The target is shikimate kinase from Bacillales.

Target sequence: MKLHIILIGFMGTGKTTVGTIIAETLSRQMVDTDQYLEEKRGKTIPDIFRDEGEARFRDCEHNVLKELIQSPKPLVITTGGGIVLRKDNVKLMQNSGFVVALTASRNALIERLQHDASRPLLQGDLAQRIDRLLTERRNAYDFAHFKVDTTDKTPDEVAQIIVAQCQQHSGVFKDIFRRQ

Starting minibinder: MEEKVMKGLVELFKSNKKKRKKNLESQIKQGMTQEEANQLKQYGKEHLSEEDAKEFSAYVDGFHYMI

A model of the two together, with the target as the first chain:
Amino acid sequence: MKLHIILIGFMGTGKTTVGTIIAETLSRQMVDTDQYLEEKRGKTIPDIFRDEGEARFRDCEHNVLKELIQSPKPLVITTGGGIVLRKDNVKLMQNSGFVVALTASRNALIERLQHDASRPLLQGDLAQRIDRLLTERRNAYDFAHFKVDTTDKTPDEVAQIIVAQCQQHSGVFKDIFRRQ
Amino acid sequence: MEEKVMKGLVELFKSNKKKRKKNLESQIKQGMTQEEANQLKQYGKEHLSEEDAKEFSAYVDGFHYMI
Repeated sequence: MKLHIILIGFMGTGKTTVGTIIAETLSRQMVDTDQYLEEKRGKTIPDIFRDEGEARFRDCEHNVLKELIQSPKPLVITTGGGIVLRKDNVKLMQNSGFVVALTASRNALIERLQHDASRPLLQGDLAQRIDRLLTERRNAYDFAHFKVDTTDKTPDEVAQIIVAQCQQHSGVFKDIFRRQ
Repeated sequence: MEEKVMKGLVELFKSNKKKRKKNLESQIKQGMTQEEANQLKQYGKEHLSEEDAKEFSAYVDGFHYMI
């Protein structure tokens, strides 16, 4: 049974803001996997990497995802960018929720990320770096049930598109019951 | 990744022990590829003490993973 709404996507696509609006609209709790993990462990993800290593962190991330999807209450789950790199996590998400990928154009990502800049050393190559990162991740989100392009949409508009898609799936379940 | 950028990130890491994590976070969360992360870690291994290189590598991996 697909109880949850799960947002995936590249940084800069607005997952947290959109997730908050969806959760408010549907009267659901929102949980971010990275934040939940850090709260449960009492330490930041980089400190877990330092103290326990990457393999231990990835197991903890998987266990956090398992815990959240087992909630009997419907959640809106926002995810860290790396959670999709483990196939077991992909399977869990597909089986437990409606997975929605938030995307944005190259230029929109560049604009959003350059405005976050403190005066960083990397900013001079931002466009080339975004191009390589998009190429590296180009298929990572293809397992989602929906993709929503955020480029020229407000967070409210994106949230309403996602809510409408979820309601459309609820209608399919109603049709199945009517046939009985 | 250009060597001048990697040198700058290592120097930023070395210059303020108290702010190491925050300084790297602001740079890495701007969109670092896995290949760039690997190059940066190797550069750190070559230019930092063993202890500092371990910490540097862990922060690079941790922040890159959150992207």

All structures and binding effects here are computed predictions rather than measurements.

Trial 1 makes K29->M in a binder loop, where lysine grazes target M11. If this change is applied, predicted binding goes down. The variant has no reliable placement on the target. The lost positive charge may matter.

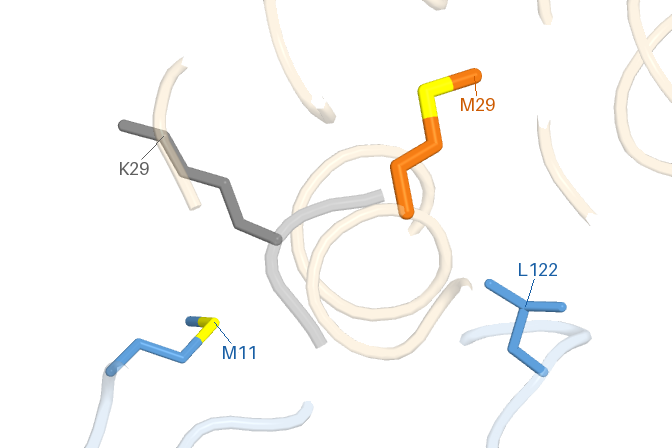
K29->M overlaid on the earlier pose near target M11 and L122, with the old side chain gray, the new one orange and target residues blue. Throughout, dashed lines are the polar contacts of just the one model drawn; the text goes by what most predictions agree on, which may be fewer bonds.

Trial 2 makes G31->R in the same loop, where glycine's backbone hydrogen-bonds to target R129. The change decreases predicted affinity. No dependable pose emerges, perhaps because there is little room for a side chain.

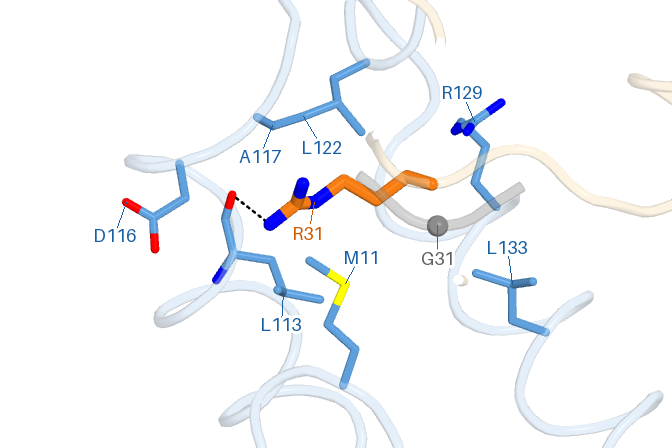
G31->R near target M11, R129 and L133.

Trial 3 makes I67->Q at the binder's C-terminus, which rests against target M11. When this is modeled, the complex is stabilized, and the variant becomes the running best. Q67 keeps the contact and adds a backbone-to-backbone hydrogen bond with M11, although binder E36 loses its salt bridge to target R132. Glutamine may let the chain end settle more favorably.

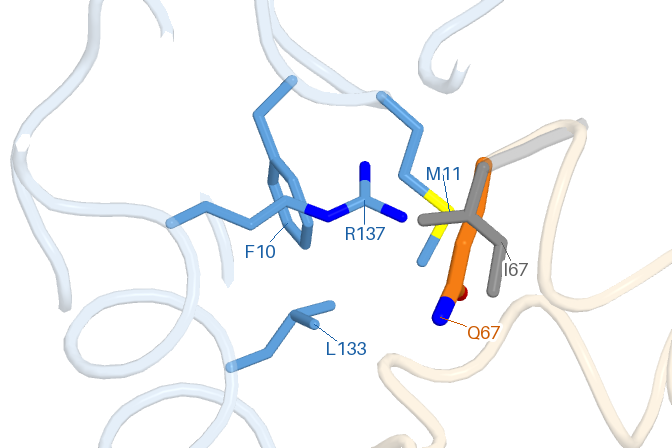
I67->Q near target F10, M11 and R137.

Trial 4 makes Q34->V in binder helix 3, where the backbone hydrogen-bonds to target E136. The variant is predicted to lose much affinity. Its placement is uncertain; valine, a poor helix former, may distort that backbone.

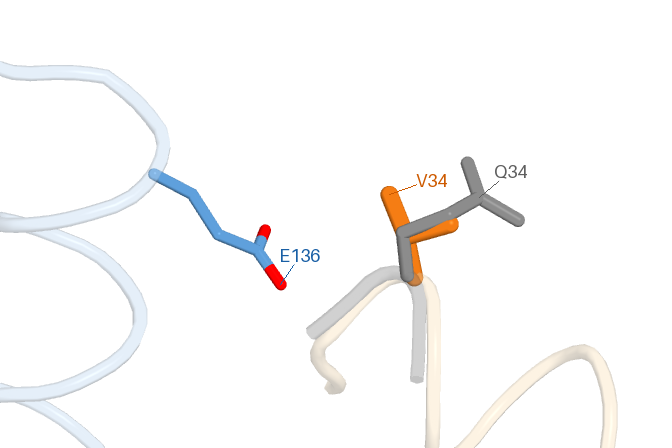
Q34->V beside target E136.

Trial 5 makes G31->D, where glycine now lies lightly against target M11, R129, I130 and L133. From what the model says, this likely diminishes binding sharply. No trustworthy pose results. With both charges faring badly, crowding seems the likelier cause.

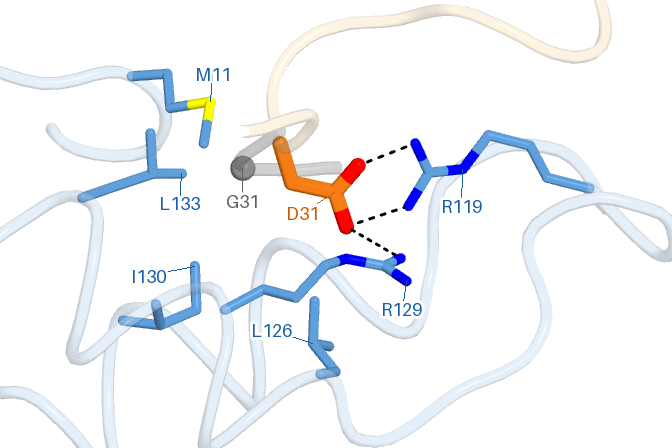
G31->D among target M11, R129, I130 and L133.

Trial 6 makes Y59->V in binder helix 4, where tyrosine lies against target P46 and hydrogen-bonds to D47 and R50. With this change, predicted binding falls steeply. The model cannot settle the complex, plausibly because valine lacks both the ring's reach and its hydroxyl.

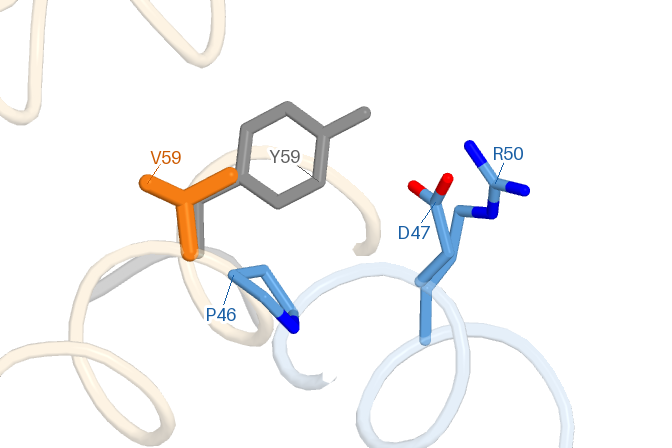
Y59->V overlaid on the earlier pose near target P46, D47 and R50.

Trial 7 makes V5->S/Y65->R. Binder V5, in helix 1, touches target L122. Binder Y65, in helix 4, nestles among target F49, F57, R58, E61 and G82, hydrogen-bonding to the last two. The pair greatly decreases predicted affinity. The pose is unresolved. Both changes give up hydrophobic contact, and their effects cannot be separated.

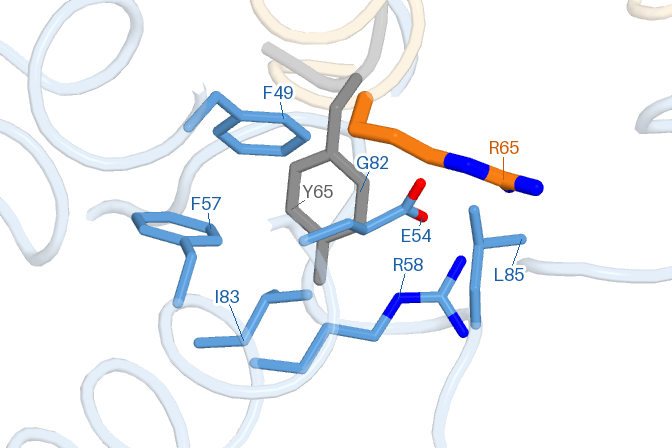
Y65->R overlaid on the earlier pose near target F49, F57, R58 and G82.

Trial 8 makes Q67->E, where glutamine contacts and hydrogen-bonds to target M11. When this is modeled, the complex is strongly destabilized. No reliable pose remains. The two side chains have similar shapes, so the negative charge is the likely problem.

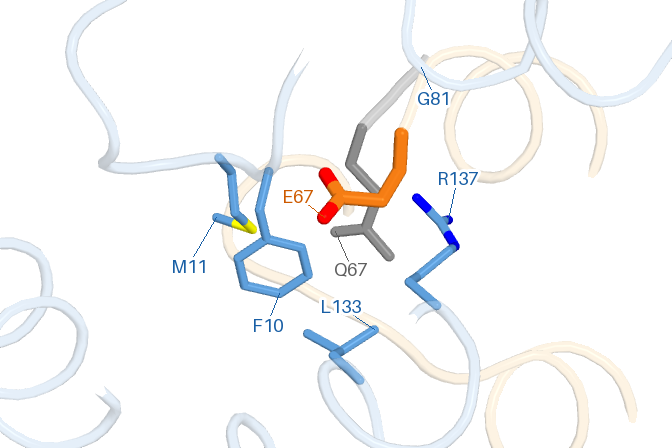
Q67->E near target M11, G81 and R137.

Trial 9 makes E36->Q in binder helix 3, where glutamate forms a salt bridge with target R129. The variant is expected to lose substantial affinity. Its placement is uncertain, probably because a neutral amide cannot replace the charge pairing.

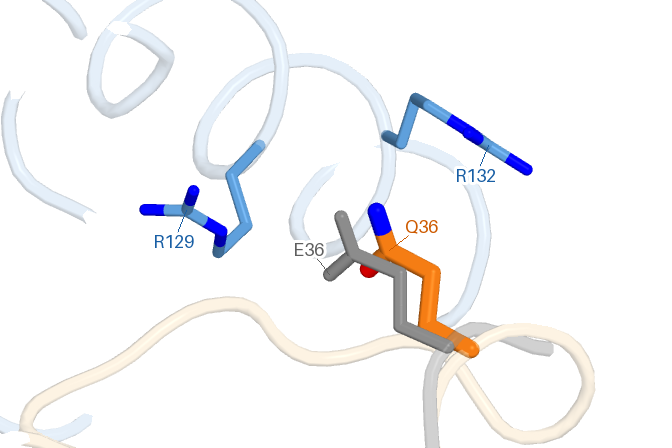
E36->Q overlaid on the earlier pose near target R129 and R132.

Trial 10 makes K29->E, where lysine now leans against target M11. According to the model, this likely diminishes binding. No convincing pose forms. Methionine and glutamate both remove a positive charge that may suit nearby target D116.

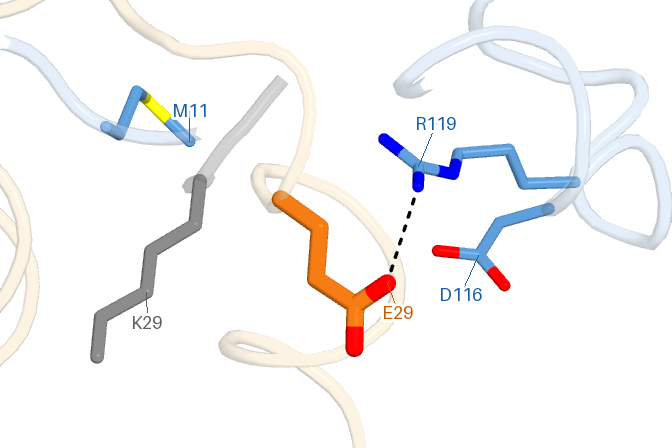
K29->E near target M11, D116 and R119.

Trial 11 makes G31->F, at the glycine that skims target M11, R129, I130 and L133. If this is applied, predicted binding goes down. Again the pose is unresolved. Even a hydrophobic side chain fares poorly, suggesting a need for glycine's small size or backbone flexibility.

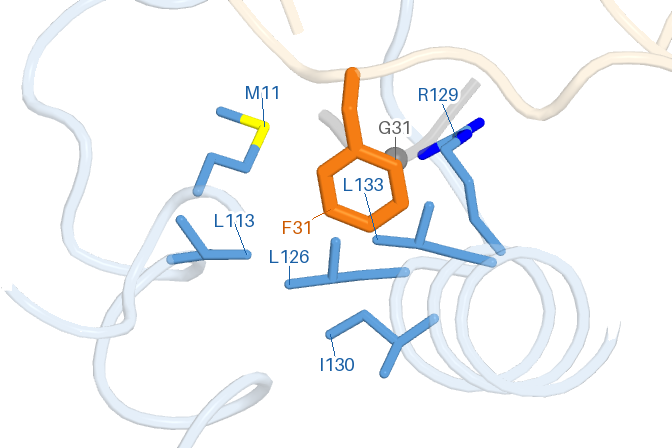
G31->F among target M11, R129, I130 and L133.

Trial 12 makes E2->S near the binder's N-terminus, which has no consistent contact with the target. The change decreases predicted affinity. Serine makes no lasting contact either, while hydrogen bonds from binder Y59 to target D47 and binder Q67 to target M11 disappear. Local contacts do not explain these distant losses.

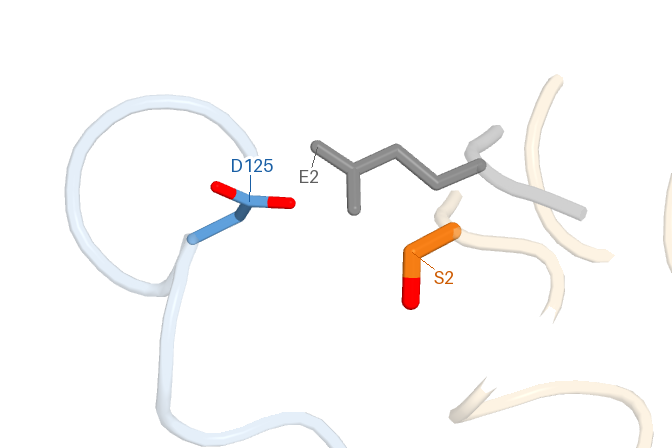
E2->S near target D125.

Trial 13 makes N38->D/A58->D. Binder N38, in helix 3, has no lasting target contact, and A58, in helix 4, sits against target F49 and R50. When the pair is modeled, the complex is strongly stabilized, giving a new running best. D38 stays off the interface and D58 only brushes F49 and R50. Binder F13 gains contact with target R50, and binder I28 with target L122. Negative charge near R50 may help, but D58 forms no salt bridge, and neither change can be credited alone.

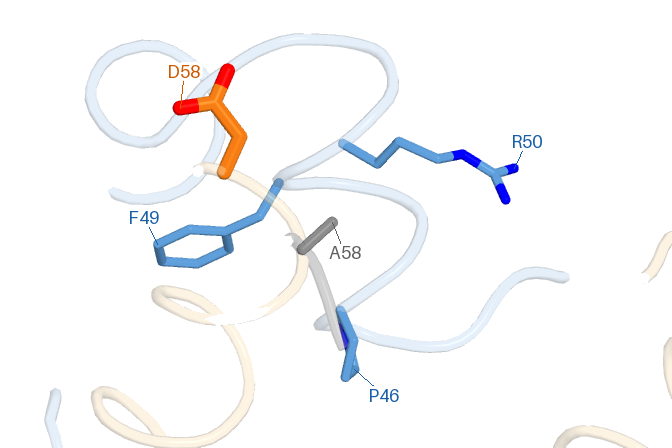
A58->D near target P46, F49 and R50.

Trial 14 makes K21->R in binder helix 2, where lysine forms a salt bridge with target D47, close to the positive R50. The variant is predicted to lose much affinity. It has no dependable pose despite keeping the charge, so the bulkier guanidinium may fit poorly beside R50.

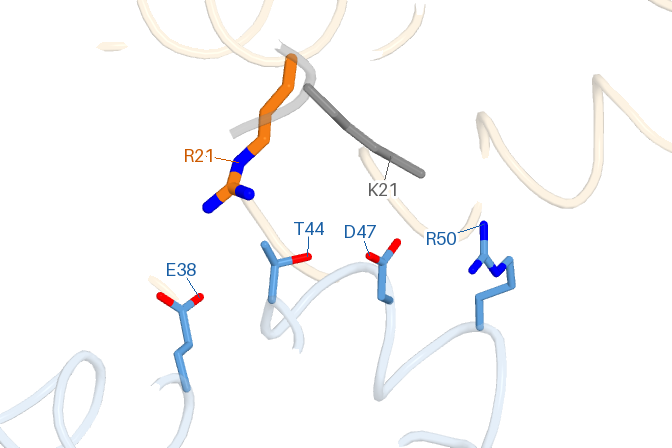
K21->R near target T44, D47 and R50.

Trial 15 makes Q30->K/D58->A. Binder loop residue Q30 touches target P120 and L126, while D58 grazes target F49 and R50. From what the model says, the pair likely diminishes binding greatly. K30 loses steady contact, A58 rests against R50, and binder Y65 loses its backbone-to-backbone bond with target G82. Both changes add net positive charge near target arginines, a possible cause, but neither is isolated.

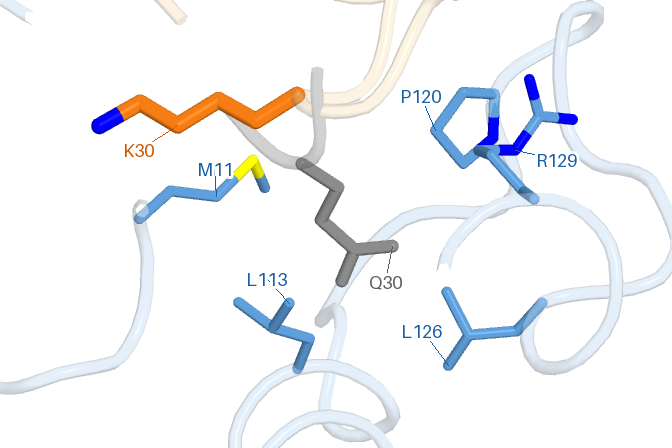
Q30->K near target P120, L126 and R129.

Trial 16 makes G62->A in binder helix 4, where glycine scarcely reaches target I45, P46 and F49. If this is applied, predicted binding goes up, and the variant becomes the running best. Alanine sits against all three, and binder K21 regains a hydrogen bond to target T44. The methyl probably fills a small hydrophobic gap and steadies the helix.

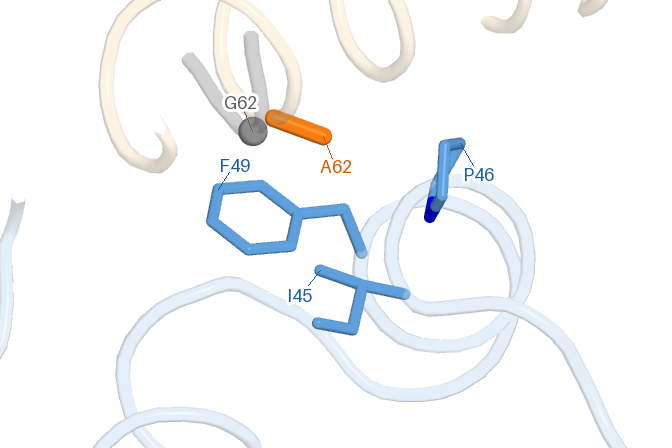
G62->A against target I45, P46 and F49.

Trial 17 makes Q30->N/F63->N. Binder Q30 hydrogen-bonds to the backbone of target L113 and touches L126, and F63, in helix 4, lies against target P46. The pair greatly decreases predicted affinity. No reliable pose is found. The shorter amide at 30 or the missing ring at 63 could be responsible.

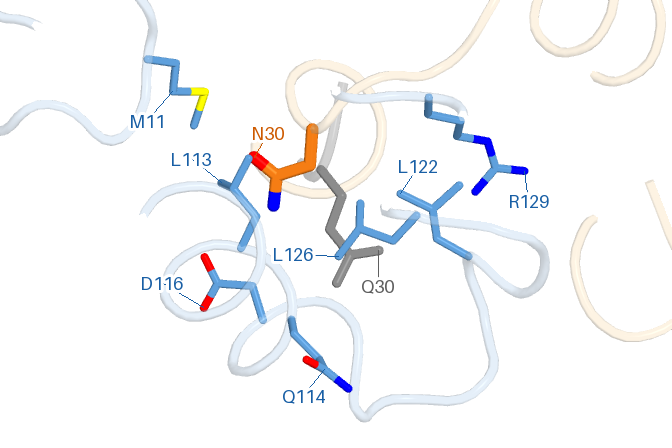
Q30->N near target L113, L126 and R129.

The overall best comes from trial 16 and carries I67->Q/N38->D/A58->D/G62->A. It is predicted to bind far better than the start, with a confidently modeled interface.

Final sequence: MEEKVMKGLVELFKSNKKKRKKNLESQIKQGMTQEEADQLKQYGKEHLSEEDAKEFSDYVDAFHYMQ

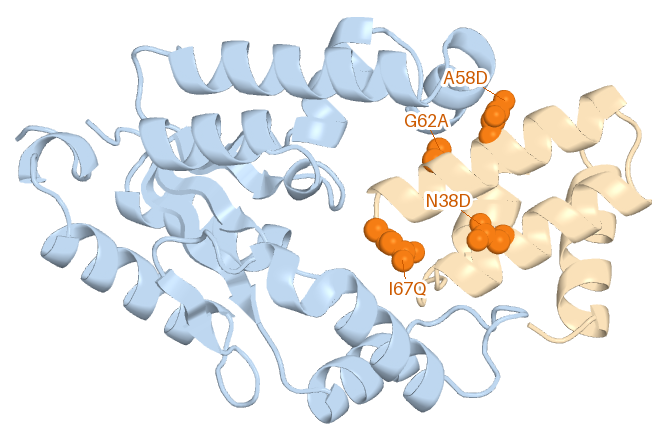
The final complex, with the target pale blue, the binder pale orange and changed side chains as orange spheres.

The predictions favor a binder whose helix 4 covers the target's I45, P46 and F49 patch, with tyrosine at 59 reaching target D47 and R50 and a small alanine at 62. The binder's F63 and Y65 also carry this interface, although they were changed only in pairs. Neutral glutamine is preferred at binder 67, beside target M11, and aspartates at binder 38 and 58 are favored together.

Around that patch, the predictions favor complementary charges: binder K21 with target D47, binder K29 with target D116, and binder E36 with target R129. Binder V5, L9 and I28 supply hydrophobic cover for target L121 and L122. Binder Q30 and Q34, which hydrogen-bond to target L113 and E136 respectively, are best kept, as are G31 and, for unclear reasons, E2. In the binder, the predictions argue against charged or bulky side chains at 31, valine at 34 or 59, loss of charge at 29 or 36, and even the conservative-looking arginine at 21 or glutamate at 67.